The target is a Rap1a immunity protein domain-containing protein from Paracoccaceae: MKYQLAMALTFACSAASADNLSGNELLSICEANGDLAKAGFCLGYVTGVIEGMKWGAASPLLMTGTDASEAERISSVVLGFCSPDSATLGQFVDVVTLHLRNHPADRHGSARLLTQAALRDAFPCSQ

The starting binder is a nanobody, numbered sequentially along its chain: QVQLVESGGGLVQAGGSLRLSCAASGFTFSIVYMYWYRQAPGKEREWVAAINSDTGDTRYADSVKGRFTISRDNAKNTVYLQMNSLKPEDTAVYYCNVLSRGRGFSLKSYWGQGTQVTVSA

Structure prediction before any mutation:
């Protein structure tokens, strides 16, 4: 019993590959709610993509003396989405999952780019 | 409760050195960047130096390059500014600024109260 659980957790952790993940594959993974490994992958993928986008956009500005609030503002404009500070990680997963369901014609494309598109639609930057 | 406490300021003659410290405490999320800023009388606050908390990568304003060194001790959540070859133009209140992660993938900025540095001719 202990070995089966440890092997399953180890296998699930080592099987992750984000290269060329499609929206179809991400949706299938995120909708497998009874599967702890797939639920973990879904949350990790969505949060990792969002964090990577925000950090990648802000980091060059933050290292050149740009004020932190100005760097965050410019980064949000570049990325095209302005999420509220109170939004939960689960809420971001829900936003991405709903977007994938509602855009079947696009799901063959990159899950990374569809994640950004989902956030742009759900959290537009007013003004 | 987040606290930033600067120390190490004082009066020094031109050509001298000072080492500033900023101890950070009370953060619930990870610190990403640490900075020094300064504000001279009648001037706007200006950026002096930055350090990436994770990589240790540093950047400096042109006016202090080669004279000032920013460093950090992650175990103590403390950032330092070693100031060498000080000039009267370096006279200012020096502020510590720390960026941490926040909720919703935001960045949160925190400021210390400042420490006075006075460089006499």

The site is largely helical, with loops around target M63 and D85. Binder Y33 and Y35 lie against target L62, while in CDR3, F105 rests among target T47, I50, E51, K54, L89 and F92. All structures and binding effects here are a model's predictions, plausible but unmeasured.

The first design changes Y to W at positions 33 and 35, and F to T at position 105. Y33 contacts target W55, S59, L62 and M63, and Y35 hydrogen-bonds to the L62 backbone. It ranks far worse than the start, which remains the baseline. No reliable pose emerges; crowding by tryptophan and loss of the phenyl ring could both contribute.

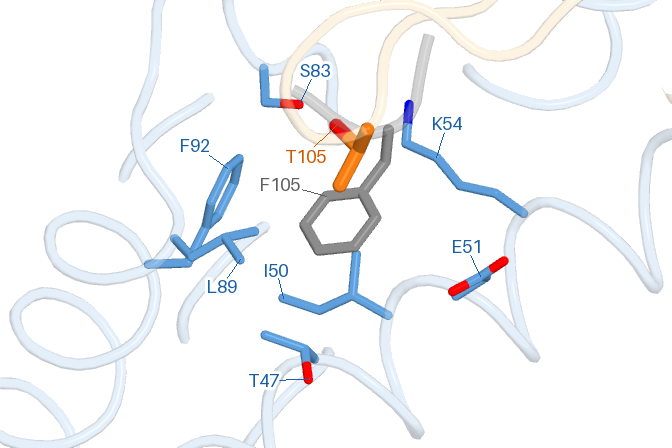
F to T at position 105, overlaid on the earlier pose near target I50, L89 and F92, with the old side chain gray, the new orange and the target blue. These views use one predicted model apiece and draw its polar contacts as dashes; the discussion ignores those that don't recur across predictions.

Design 2 combines Y to L at position 33, R to G at position 103 and S to A at position 109. R103 only grazes target D85 and S86, and S109 grazes A68. Predicted affinity is essentially unchanged, and the baseline stays. L33 loses the hydrogen bond to target S59 but still meets W55, L62 and M63, suggesting that nonpolar contact suffices here.

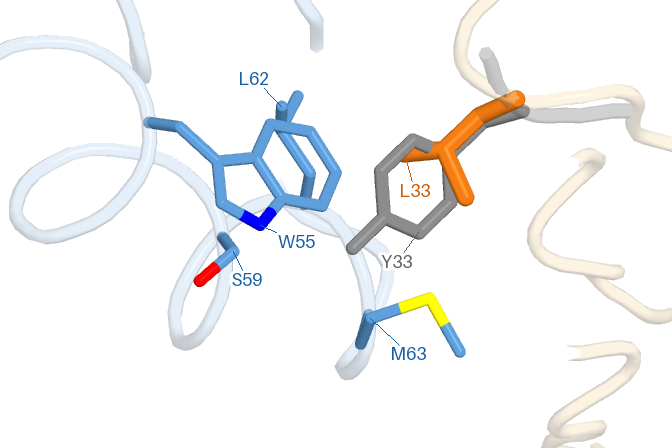
Y to L at position 33, beside target W55, S59, L62 and M63.

Design 3 mutates F to Y at position 105, adding a hydroxyl to the ring that touches target I50, L89 and F92. It scores below the baseline. Its pose is uncertain, but these nonpolar neighbours may leave a hydroxyl without room or a partner.

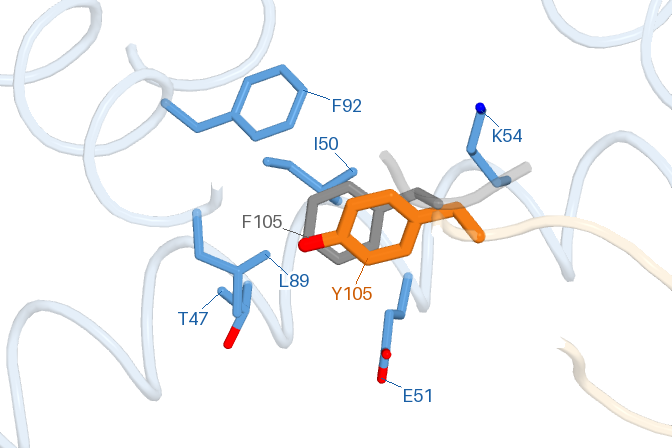
F to Y at position 105, among target T47, I50, L89 and F92.

Design 4 changes N to D at position 52, a CDR2 residue that brushes target M63. The mutation is predicted to be damaging. The model cannot place the binder confidently; a negative charge may be unwelcome beside methionine.

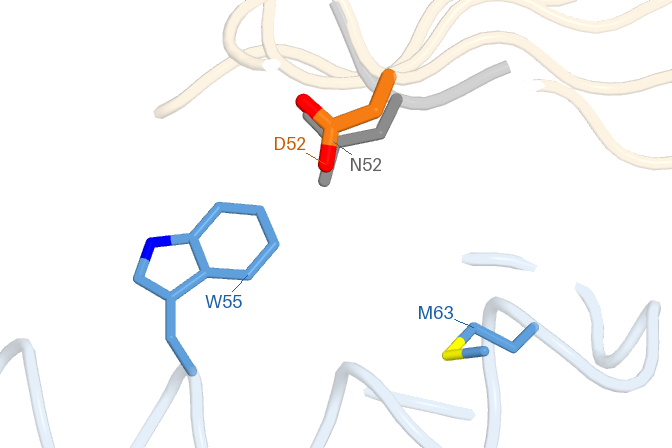
N to D at position 52, near target W55 and M63.

In design 5, R to L at position 101 replaces an arginine salt-bridged to target E51. Predicted affinity rises sharply, making this the baseline. L101 packs against target E51, K54 and W55, while binder F29 gains contact with E51 and L107 with A71. The tryptophan ring and the aliphatic stems of the charged residues apparently reward nonpolar packing more than an ion pair.

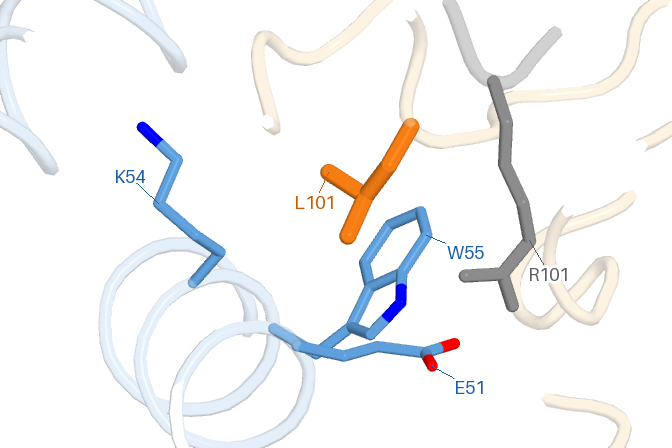
R to L at position 101, against target E51, K54 and W55.

Design 6 swaps I to L at position 51, at the fringe of target M63. It ranks level with the baseline and is not kept. Leucine makes the same marginal contact, so the interface has little to register.

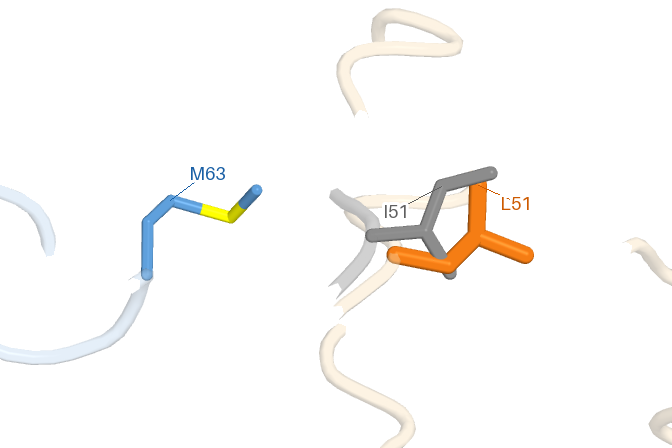
I to L at position 51, near target M63.

Design 7 combines S to F at position 100, L to N at position 101 and L to K at position 107. S100 skims target W55, L101 lies on E51, K54 and W55, and L107 packs on W55, A71 and E72. It scores far below the baseline. N101 hydrogen-bonds to target E51 and W55, and K107 forms a salt bridge with E72, but binder G104 and S106 lose their hydrogen bonds to S83 and D85. The new polar contacts may not repay the loss of the leucines, though F100 could share the blame.

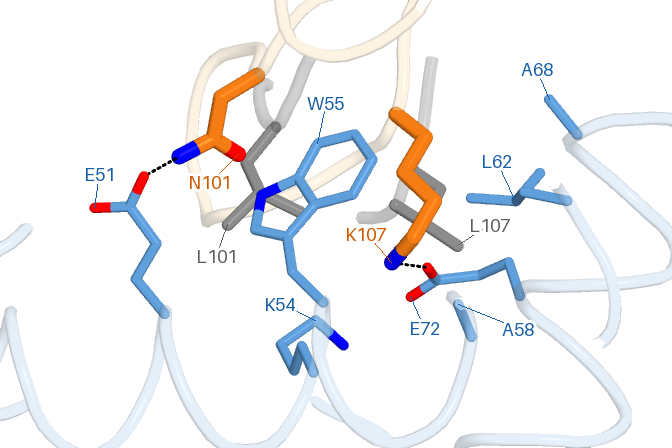
L to K at position 107 and L to N at position 101, with target E51, W55 and E72.

Design 8 changes F to L at position 29, Y to W at position 33 and G to V at position 104. F29 touches target E51, Y33 covers W55, S59, L62 and M63, and the G104 backbone hydrogen-bonds to S83. Predicted affinity falls steeply, and no dependable pose remains. Valine might distort the loop or tryptophan might crowd the helix, but their effects cannot be separated.

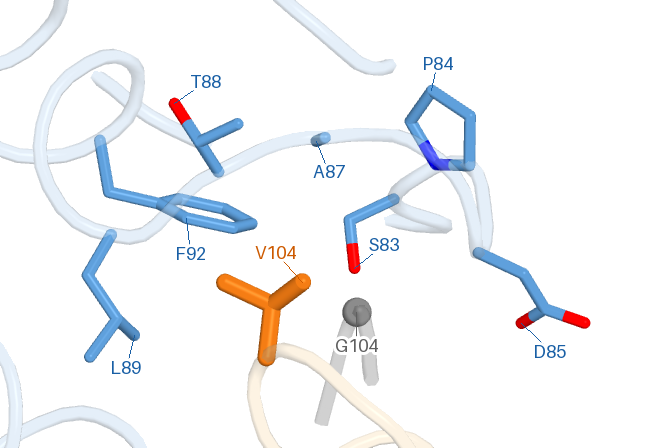
G to V at position 104, near target S83, P84 and D85.

Design 9 makes one mutation, F to S at position 105, where the ring sits on target T47, I50, L89 and F92. It ranks far worse. The binder has no well-defined placement, probably because small, polar serine leaves this hydrophobic patch unfilled.

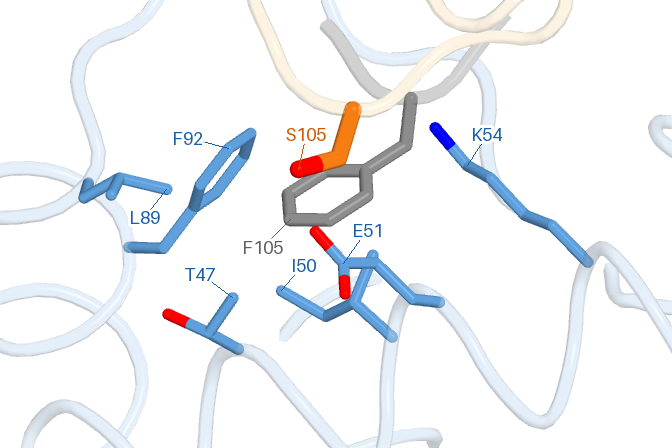
F to S at position 105, facing target T47, I50, L89 and F92.

Design 10 changes S to G at position 100, which has only slight contact with target W55. This is predicted to be advantageous and joins the baseline. Glycine itself adds no contact, but binder F105 now reaches target E51 and L107 reaches A58, while F29 leaves E51. A freer backbone may let CDR3 settle more closely.

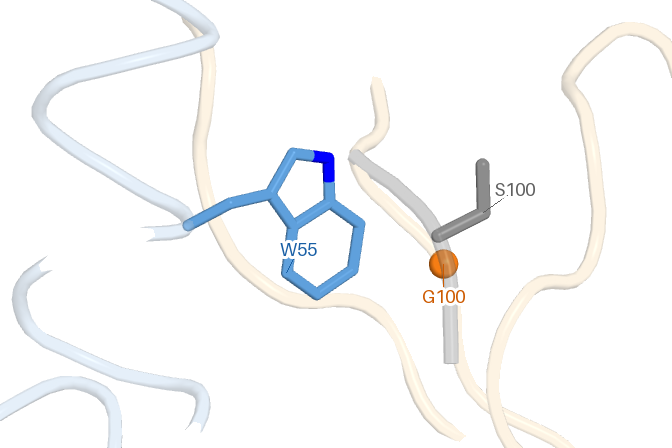
S to G at position 100, near target W55.

Design 11 combines T to R at position 58, L to M at position 101 and F to V at position 105. T58 grazes target M63, L101 contacts E51, K54 and W55, and F105 covers the patch around L89. It scores far below the baseline, without a trustworthy pose. Losing the ring is a likely cause, given the serine result, but is not isolated here.

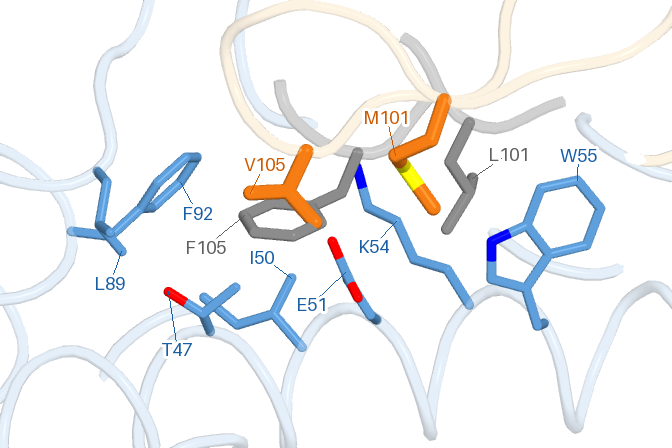
F to V at position 105 and L to M at position 101, with target E51, W55, L89 and F92.

Design 12 mutates N to V at position 52, on the edge of target M63. Predicted affinity falls substantially. Valine makes no lasting target contact, binder Y35 loses its hydrogen bond to L62, and binder A50 leaves M63. Since aspartate also scores lower, the asparagine amide may help hold CDR2 in shape.

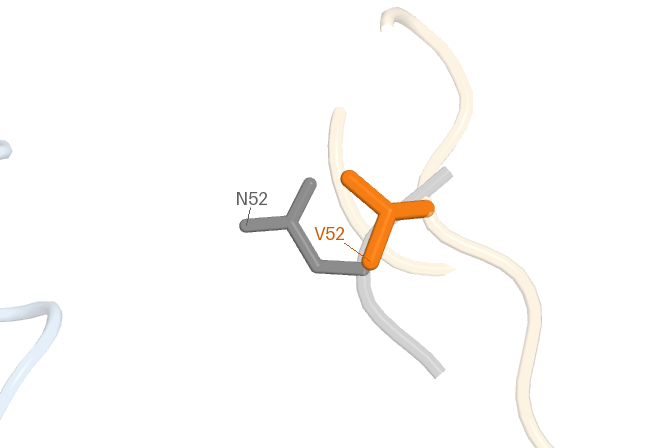
N to V at position 52, with no target residue close enough to draw.

In design 13, A to V at position 50 enlarges a side chain resting on target M63. It ranks better and becomes the baseline. V50 keeps that contact, and binder L107 gains one with target L62. The added methyl groups plausibly fit the methionine more snugly.

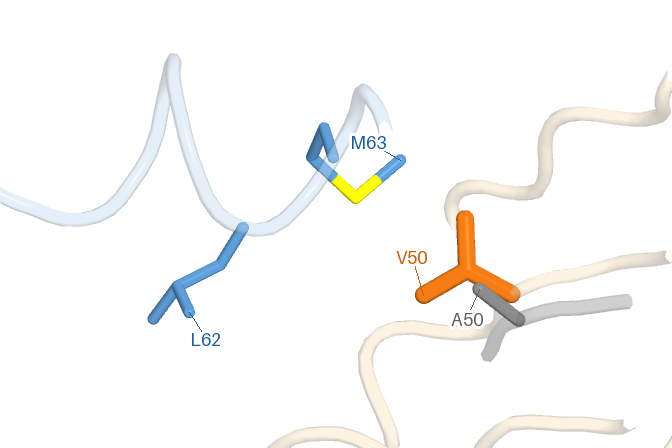
A to V at position 50, beside target L62 and M63.

Design 14 changes G to L at position 100, at the margin of target W55. The mutation is predicted to be damaging. Leucine hardly engages W55, while binder Y35 loses packing on L62, and L107 on A58 and L62. Bulk here seems to disturb neighbouring contacts.

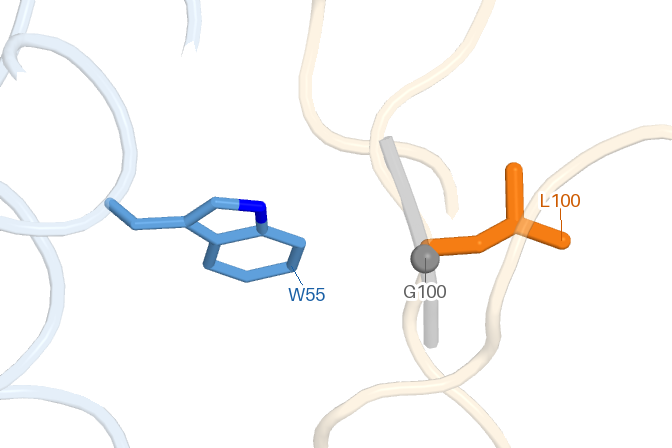
G to L at position 100, near target W55.

Design 15 introduces S to K at position 106, where serine hydrogen-bonds to target D85. It is predicted to be tolerated, without gain, and the baseline stands. Lysine forms a salt bridge with D85, hydrogen-bonds to the S83 backbone and packs on E72. The cost of desolvating and ordering it may cancel these additions.

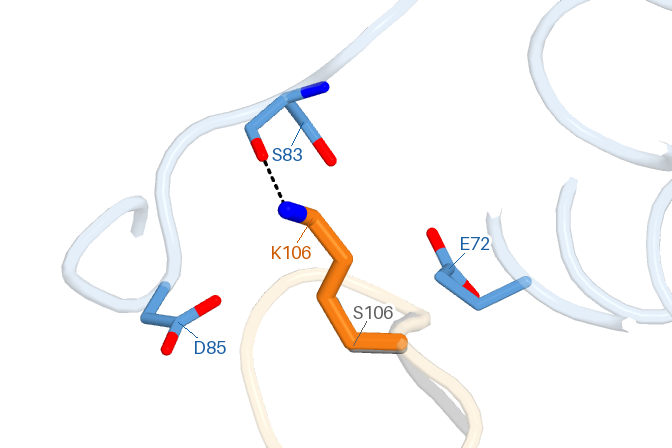
S to K at position 106, among target E72, S83 and D85.

Design 16 combines T to G at position 55, N to E at position 97 and S to K at position 106. Binder T55 and N97 have no persistent target contact, whereas S106 bonds to D85. It scores above the baseline and is kept. K106 makes the same contacts as before, and G55 and E97 make no stable ones. Binder D57 gains target M63, while V32 and Y33 leave W55 and L99 leaves L62. Because lysine alone is neutral, the gain presumably involves one or both other mutations, though the contacts do not explain how.

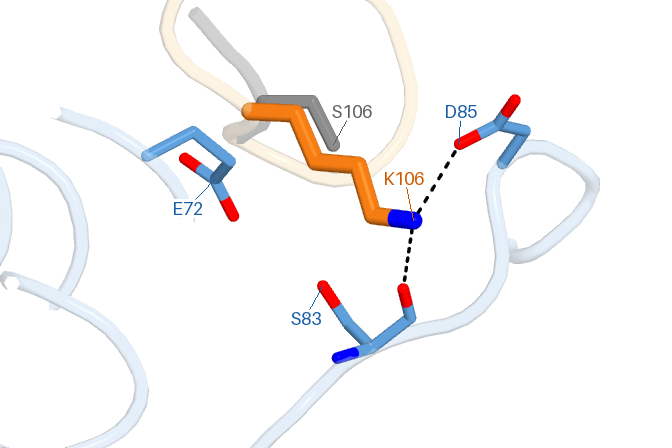
S to K at position 106 in the combined design, with target E72, S83 and D85.

Design 16 is the best overall, ranking far above the start with a confidently predicted interface. It carries V50, G55, E97, G100, L101 and K106: QVQLVESGGGLVQAGGSLRLSCAASGFTFSIVYMYWYRQAPGKEREWVAVINSDGGDTRYADSVKGRFTISRDNAKNTVYLQMNSLKPEDTAVYYCEVLGLGRGFKLKSYWGQGTQVTVSA

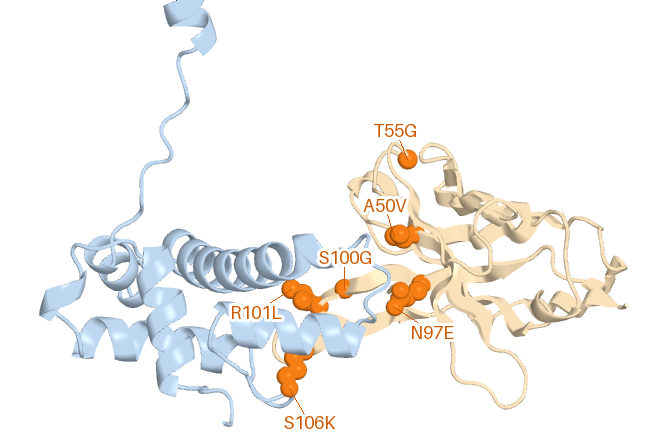
The final complex, with the target pale blue, the binder pale orange and side chains differing from the start as orange spheres.

The predictions favor a largely hydrophobic CDR3 face: phenylalanine at position 105 over target T47, I50, L89 and F92, and leucine at position 101 against E51, K54 and W55. Leucine at 107 covers target W55, A58, A71 and E72, although it is never varied alone. At target L62 and M63, they favor valine at binder position 50, alongside the retained Y35 and either tyrosine or leucine at 33. Glycine at 100 and asparagine at 52 appear to support these contacts indirectly. Near target S83 and D85, the G104 backbone provides a hydrogen bond, and either serine or lysine suits position 106.

The predictions argue against small or hydroxyl-bearing replacements at 105, arginine at 101, bulk at 100, and aspartate or valine at 52. Tryptophan at 33 is suspect, but appears only in combinations. Extra salt bridges do not by themselves raise predicted affinity in these designs.